The target was a hemerythrin domain-containing protein from Ramlibacter.

Target sequence: MPQQDAITLLDDDHKKVEQLFQDYEKESDRGRKDHIARTIFAELMVHTQIEEEIYYPAFRQKAKDKEALEDAKHEHQEAKQLIRQMESGGVQDAKMKELKKLIEHHVSDERETMFPESRQAGMDLDELGKRLAQRKHELMEHQTV

Starting minibinder sequence: SEQDVSLASFIYRWMREQALEDGASEEEAERRGDGFARSILRDAFGLSDERVDEAMREALARQ

A model of the two together, with the target as the first chain:
């Protein structure tokens, strides 16, 4: 497979999570809903980790919009807080809806602001894509099902 | 597998660190990290209880 650049890789993660939220809302079985929610948690934990380790530092070095970067980091912390609350208190539809809204806003901001600026700032998106893919593989690779 | 262990280690450390930042004791943070990692491996990735136990044993040994 051709190597994806950083933006394509990150946005594919976004699309996967968006589909999982839709799957969660369509599901009526409590056990299946819990399974989908925890898949969302894992995807978000890996996604936020590779952004914070690799993408955001590169963005900070090359791009100028520090406000967008700080907003994105704040949204990561809010998402992690919701995940922690559900770890201790259980998966709840209301908190999942809150997490979904937060993630939709976060994804929209990255697509509309940070991704275009990353291209305009001349970030080496192909090299970053390789680093992101390798790190994601290390964190997320699970035996095939 | 090594991928199972790598994932277990990541999830364990992530939750443990979050718990410590929230003021949990070291013991409580380790308990939450272990529980959360097992939950994710079983529920999100479909590992059997035996495979979860093995992955966590190896991940904790690396801490």
């Amino acid at each position: 497979m051709p190597q994806q650049d950083a933006i394509t890789l990150l946005d594919d993660d976004h699309k996967k999570v968006e589909q999982l939220f839709q799957d969660y809302e369509k599901e009526s079985d409590r056990g299946r809903k819990d399974h989908i929610a925890r898949t969302i948690f894992a995807e978000l934990m890996v996604h936020t980790q590779i952004e914070e380790e690799i993408y955001y530092p590169a963005f900070r070095q090359k791009a100028k919009d520090k406000e967008a970067l700080e907003d994105a980091k704040h949204e990561h912390q809010e998402a992690k807080q919701l995940i922690r609350q559900m770890e201790s208190g259980g998966v709840q539809d209301a908190k999942m809806k809150e997490l979904k809204k937060l993630i939709e806003h976060h994804v929209s901001d990255e697509r509309e602001t940070m991704f275009p600026e990353s291209r305009q700032a001349g970030m080496d998106l192909d090299e970053l894509g390789k680093r992101l893919a390798q790190r994601k593989h290390e964190l997320m690779e699970h035996q095939t099902v | 597998s090594e991928q199972d262990v790598s994932l277990a280690s990541f999830i364990y450390r992530w939750m443990r660190e979050q718990a410590l930042e929230d003021g949990a004791s070291e013991e409580e943070a380790e308990r939450r990290g272990d529980g959360f990692a097992r939950s994710i491996l079983r529920d999100a990735f479909g590992l059997s209880d035996e495979r979860v136990d093995e992955a966590m044993r190896e991940a904790l040994a690396r801490q």

The structures and binding changes described here were all predicted by a computational model, and none was measured.

The first mutant was Asp4Tyr, in the binder's opening loop. The starting design could not be placed reliably on the target, so Asp4 had no contacts to report. Asp4Tyr was predicted to be strongly favorable for binding, and it became the running best. The complex now had a defined arrangement, with Tyr4 grazing the target's His142. An aromatic ring may suit that neighbor better than a carboxylate does, though so light a touch hardly explains so large a gain.

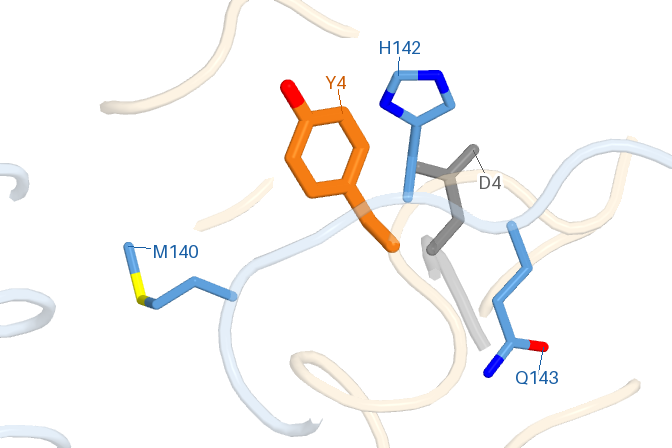
Asp4Tyr beside the target's Met140, His142 and Gln143, with the old side chain gray, the new one orange and target residues blue. These views use one predicted model apiece and draw its polar contacts as dashes; the description keeps to bonds found in a majority of the models.

Next came Ser6Pro + Ile11Leu + Ser39Ala. In the binder's first helix, Ser6 brushed the target's Glu138, Leu139 and Gln143, and Ile11 lay against its Met45. In the second helix, Ser39 rested on the target's Arg38. The predicted effect on binding was positive, and all three replacements were carried forward. Contacts changed little: Pro6 no longer reached Gln143, Leu11 and Ala39 kept their partners, and the binder's Trp14 and Phe36 actually lost some packing. Proline can suit the start of a helix, and leucine and alanine are good helix formers, so the gain may have come from steadier helices. No single replacement could be credited.

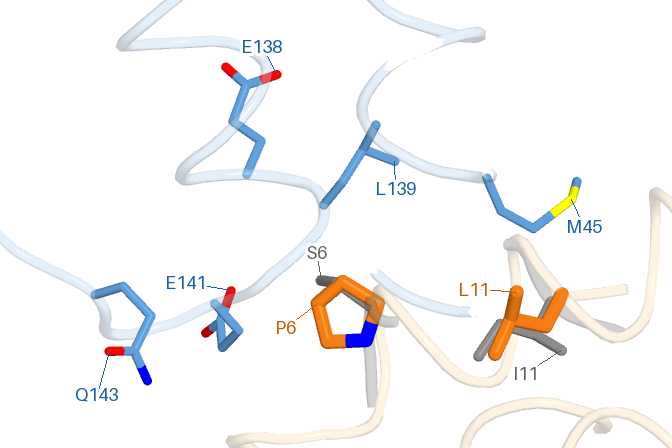
Ser6Pro and Ile11Leu with the target's Met45, Glu138, Leu139, Glu141 and Gln143.

In Gln3Tyr + Leu11Ile + Gln18Tyr, the outgoing Gln3 had leaned on the target's His142 and Leu11 on its Met45, while Gln18, in the first helix, had packed against and hydrogen-bonded to its Arg84. From what the model said, this mutant likely diminished binding, and the running best stayed. Tyr3 and Ile11 kept the same partners. Tyr18 lay across the target's Lys80 and Arg84 but made no hydrogen bond. Losing that bond or restoring isoleucine may have outweighed the extra packing that appeared elsewhere.

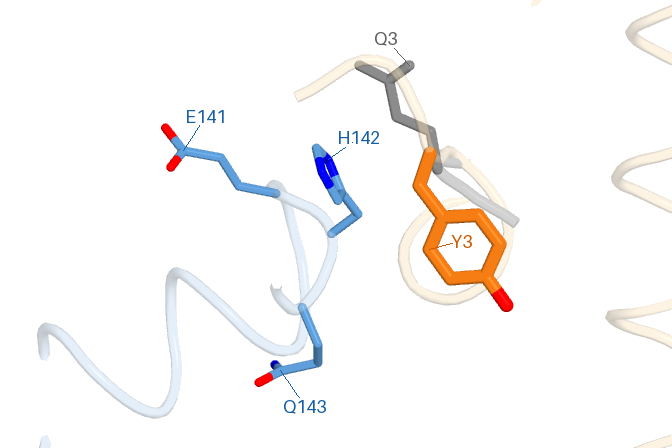
Gln3Tyr with the target's Glu141, His142 and Gln143.

Pro6Asn + Arg32Asn + Ala44Phe involved both helices. Pro6 skimmed the target's Glu138 and Leu139, Arg32 sat near the like charge of its Arg84, and Ala44 nestled against its Arg38 and Thr39. The combination was predicted to be strongly unfavorable for binding and was dropped. The model could no longer settle on a placement. Any relief from charge repulsion was perhaps overwhelmed by putting a large ring where a methyl group had fitted, or by losing the proline.

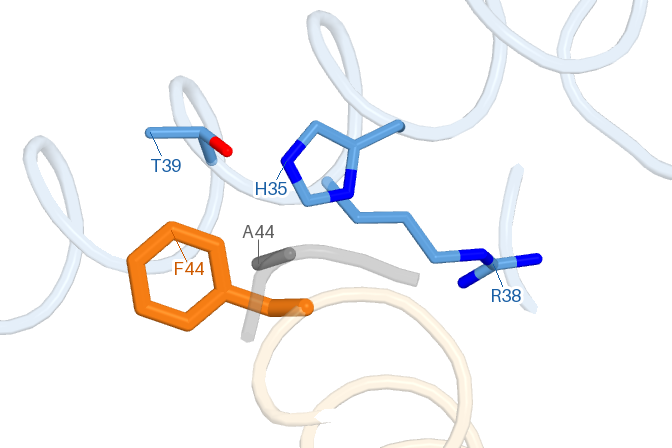
Ala44Phe with the target's His35, Arg38 and Thr39.

Then came Trp14Val + Asp22Trp + Asp43Leu. The binder's Trp14 covered the target's Met45, Lys80 and Arg84. Asp22 formed a salt bridge with Arg84, and Asp43 formed one with the target's Arg38 while also hydrogen-bonding to its His35 through backbone. The computed effect on binding was strongly negative, and none of these was kept. No dependable complex emerged, plausibly because a broad aromatic surface and both arginines' acidic partners had gone at once.

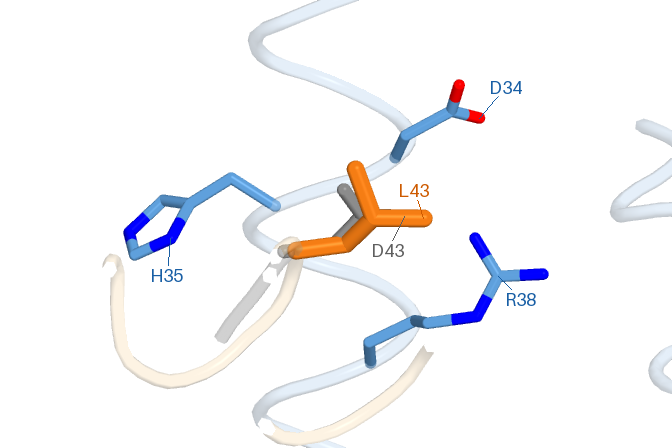
Asp43Leu laid onto the earlier design's pose, with the target's Asp34, His35 and Arg38.

Leu47Met changed a loop residue beyond the binder's second helix that had no persistent contact with the target. By the model's account, it likely enhanced binding, and this mutant became the running best. Met47 made no lasting contact either, so the interface offered no explanation. The more flexible side chain may have acted through the binder's own packing.

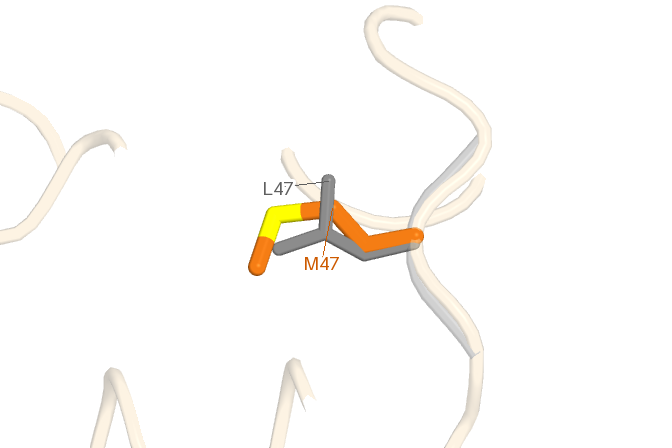
Leu47Met, with no target residue close enough to be drawn.

Pro6Asn + Met15His + Ala44Phe followed. Pro6 lightly touched the target's Glu138, Leu139 and Glu141, Met15 lay along its Arg84 and Glu87, and Ala44 still met its Arg38 and Thr39. The mutant was computed to be highly unfavorable for binding and was set aside. Its position on the target was unresolved. Both mutants containing Pro6Asn + Ala44Phe had now behaved this way, which cast suspicion on that pair without separating the two or clearing His15.

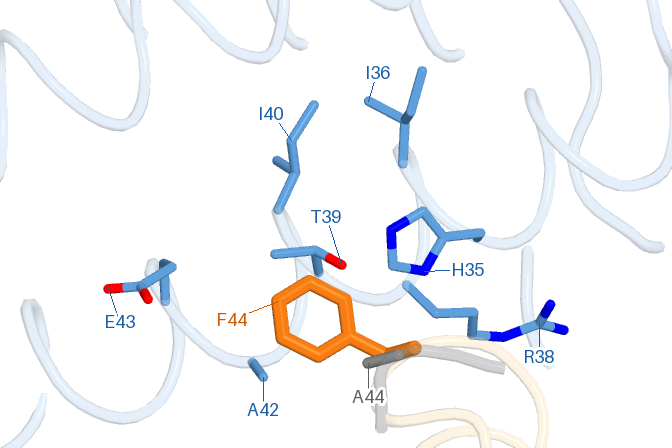
Ala44Phe laid onto the earlier design's pose, with the target's His35, Ile36, Arg38, Thr39, Ile40, Ala42 and Glu43.

In Tyr4Phe + Leu7Ile + Phe10Tyr, the changes clustered near the binder's amino terminus. Tyr4 rested on the target's His142. Leu7 packed against its Met140 and shared a backbone-to-backbone hydrogen bond with its Leu139, while Phe10 sat among its Met45, Gln49 and Leu139. The predicted effect on binding was sharply negative, so the running best stood. Phe4 moved to Met140, and Ile7 kept the backbone bond but packed on the target's Val46 and Leu139. Tyr10 gained hydrogen bonds to Gln49 and the Met45 backbone but left Leu139. The new bonds may not have repaid the disturbance of a largely hydrophobic patch.

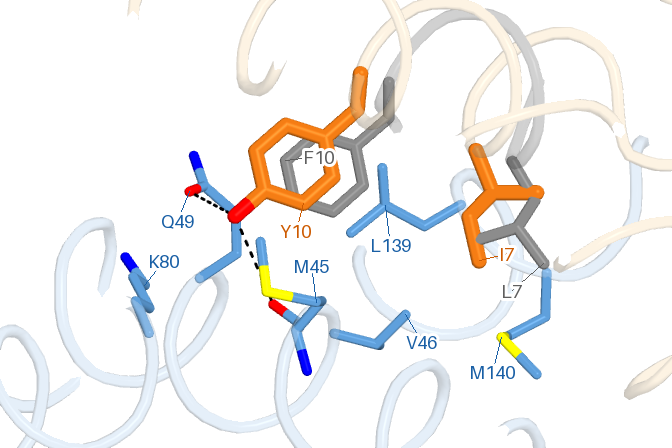
Phe10Tyr and Leu7Ile with the target's Met45, Val46, Gln49, Lys80, Leu139 and Met140.

Leu7Phe replaced only that first-helix leucine, with its packing on the target's Met140 and backbone bond to Leu139. According to the model, it likely diminished binding a great deal, and it was not retained. Phe7 preserved the bond and touched more of the target, spanning Ala42, Val46, Leu139 and Met140. More contact evidently did not mean a better fit, and the rigid ring may have been the wrong shape for this site.

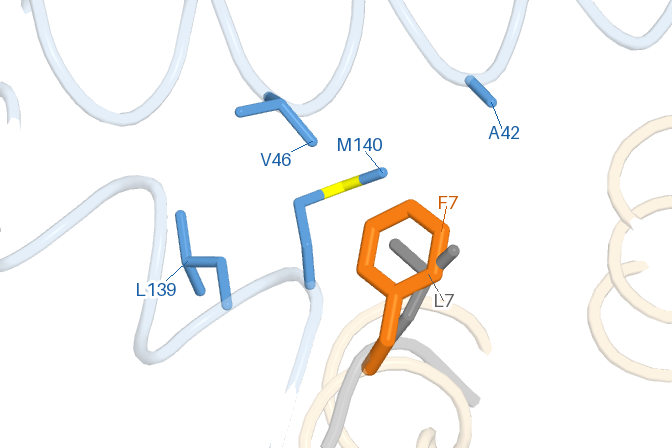
Leu7Phe with the target's Ala42, Val46, Leu139 and Met140.

Phe45Leu altered a residue in the binder's second helix that pressed against the target's Ala42 and Met140. It was predicted to be very unfavorable for binding, and phenylalanine stayed. Leu45 held no consistent target contact, and the binder's Ile40 also came away from the target's Arg38. Hydrophobicity alone seemed insufficient here: the site probably needed the reach and flat face of the ring.

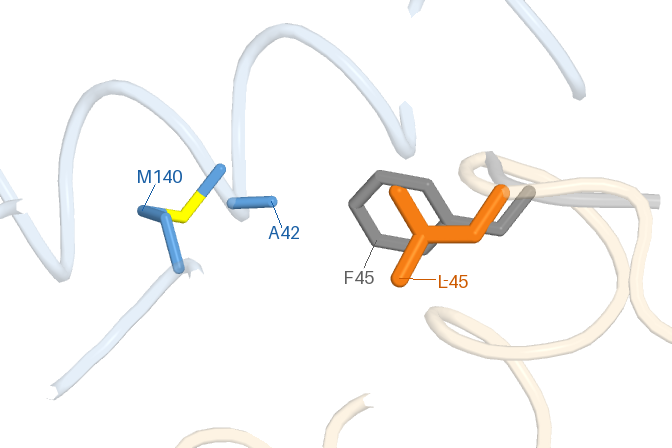
Phe45Leu with the target's Ala42 and Met140.

Ser1Ile changed the very tip of the binder, where serine just brushed the target's Gln143. The modelled effect on binding was strongly negative, leaving the running best unchanged. Ile1 packed on Val145, the target's terminal residue. That seemingly reasonable hydrophobic contact did not account for the loss, although a small residue may simply suit this end better.

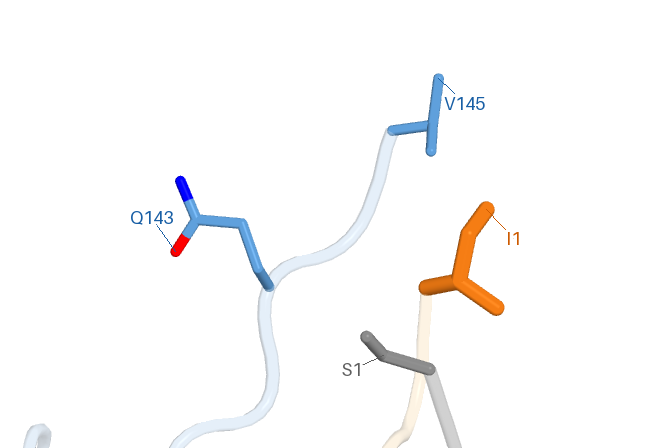
Ser1Ile with the target's Gln143 and Val145, the old binder laid onto the new pose.

Ser1Met + Gln3Ala + Trp14Phe replaced two loop residues that lightly touched the target's Gln143 and His142, respectively, along with the tryptophan lying on its Met45 and Lys80. From what the model said, the mutant likely weakened binding greatly, and it was discarded. Met1 still grazed Gln143, Ala3 packed on His142, and Phe14 kept both partners. The contacts gave no clear cause, leaving the smaller ring at position 14 and the bulkier tip among the possibilities.

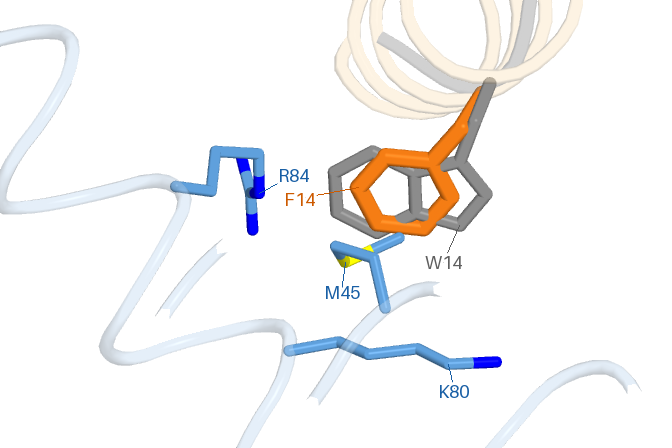
Trp14Phe with the target's Met45, Lys80 and Arg84.

Next was Gln3Asn + Leu11Glu + Trp14Gly. Gln3 skimmed the target's His142, while Leu11 and Trp14 both covered its Met45, the tryptophan also reaching Lys80. The set was predicted to be strongly unfavorable for binding and went no further. The model found no trustworthy arrangement. A charge beside Met45, together with the loss of the entire indole, probably dismantled the hydrophobic face, and glycine may also have loosened the helix.

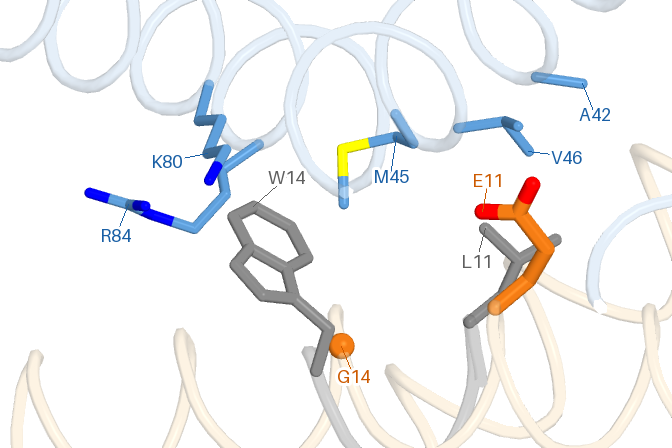
Trp14Gly and Leu11Glu with the target's Ala42, Met45, Val46, Lys80 and Arg84.

In Ser1Gln + Leu7Ser + Ile40Met, the original residues lay near the target's Gln143, on its Met140 and on its Arg38, in that order. The computed effect on binding was heavily negative, and the running best remained. Gln1 and Gln3 gained backbone bonds to the target's tail, and Met40 spread onto its Phe41 and Ala42. Ser7 kept the backbone bond to Leu139 but traded Met140 for Glu141, while the binder's Phe36, Ala39 and Ala44 each lost a contact. Bonds to a presumably mobile tail may have been poor compensation for that packing.

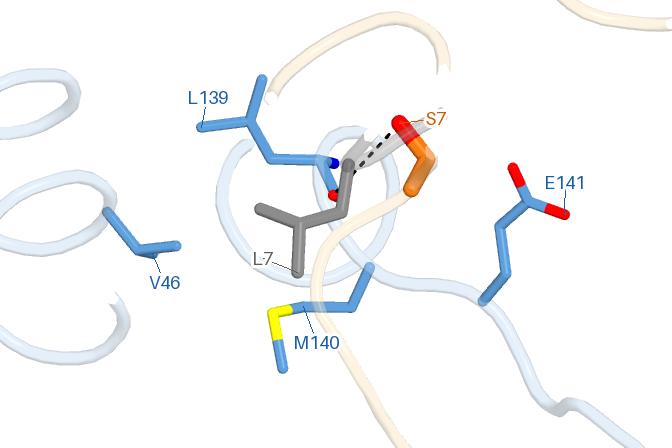
Leu7Ser with the target's Val46, Leu139, Met140 and Glu141.

Leu7Ile, taken alone, moved the branch point of the side chain resting on the target's Met140. The model indicated that it likely diminished binding by a wide margin, so leucine was kept. Ile7 retained Met140 and the Leu139 backbone bond and added the target's Val46, but the binder's Phe45 lost the target's Ala42. With phenylalanine and serine also appearing in poorer mutants, this position seemed to need leucine's particular shape.

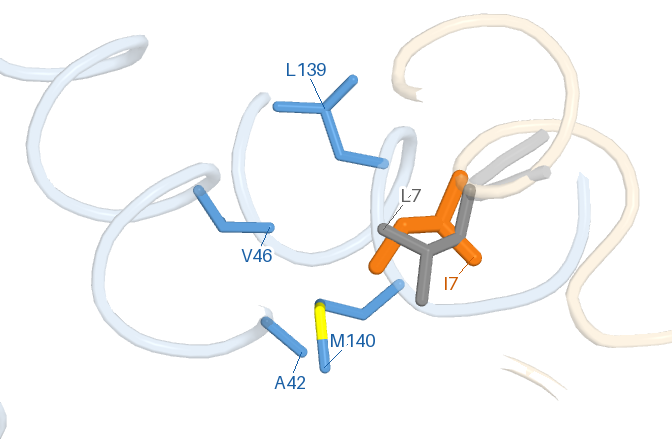
Leu7Ile with the target's Ala42, Val46, Leu139 and Met140.

Phe36Arg + Ala39Gln + Asp43His ran along the binder's second helix. Phe36 lay on the target's Ile83 and Glu87, and Ala39 on its Arg38. Asp43, though near the like charge of the target's Asp34, paired with Arg38 and bonded to His35. This mutant was predicted to be highly unfavorable for binding and was not adopted. It could not be positioned with any certainty. Removing a salt bridge and bringing positive charge to an arginine-rich surface were plausible causes, though neither was isolated.

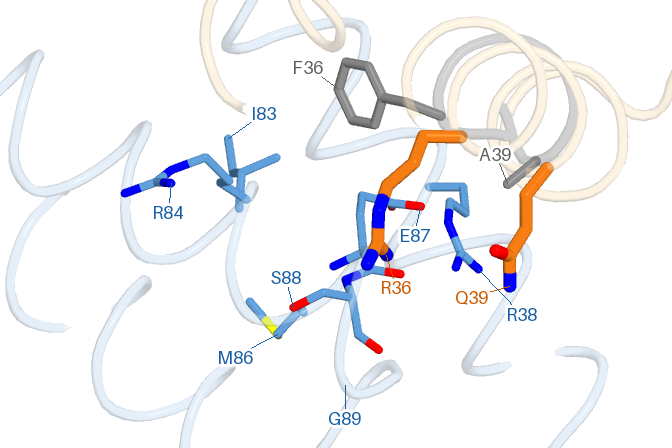
Phe36Arg and Ala39Gln laid onto the earlier design's pose, with the target's Arg38, Ile83, Arg84, Met86, Glu87, Ser88 and Gly89.

Leu11Gly removed a first-helix side chain that packed against the target's Met45. Its predicted effect on binding was strongly negative, and the running best held. Gly11 scarcely reached Met45. The binder's Trp14 and Phe36 picked up contacts, but its Ile40 and Phe45 each lost one. The likely costs were a gap at the interface and a less stable helix.

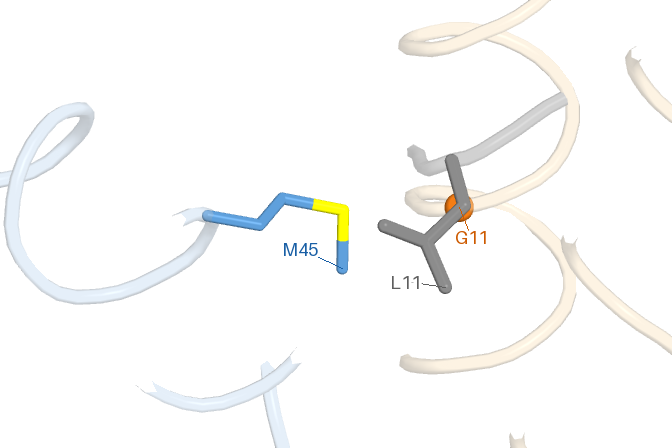
Leu11Gly with the target's Met45.

The best design overall was therefore Asp4Tyr + Ser6Pro + Ile11Leu + Ser39Ala + Leu47Met, with a confidently modelled interface and far better predicted binding than the start.

Final sequence: SEQYVPLASFLYRWMREQALEDGASEEEAERRGDGFARAILRDAFGMSDERVDEAMREALARQ

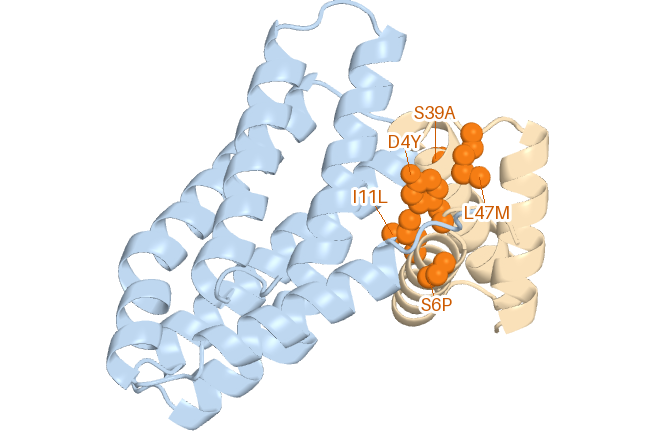
The whole final complex, with the target pale blue, the binder pale orange and side chains that differ from the start as orange spheres.

The predictions favored a closely fitted hydrophobic center. Single replacements supported leucine at binder position 7 against the target's Met140, leucine at 11 against its Met45, and phenylalanine at 45 against its Ala42 and Met140. They also favored tyrosine over aspartate at 4, beside the target's His142, serine over isoleucine at 1, and methionine over leucine at 47, away from the interface.

Evidence for the rest came only from combined replacements. It pointed to aromatic Phe10 and Trp14 around the target's Met45, Met15 and Phe36 along its Ile83 to Glu87 stretch, and Pro6 early in the first helix. The target's Arg84 appeared to want polar Gln18 and acidic Asp22, and its Arg38 wanted acidic Asp43, flanked by Ile40 and the small Ala39 and Ala44.

The predictions argued against reshaping position 7, shrinking the central hydrophobic side chains and, more tentatively, adding bulk at 1 or 44 or removing the arginines' acidic partners. Above all, they favored preserving the fit of the central side chains over collecting extra contacts.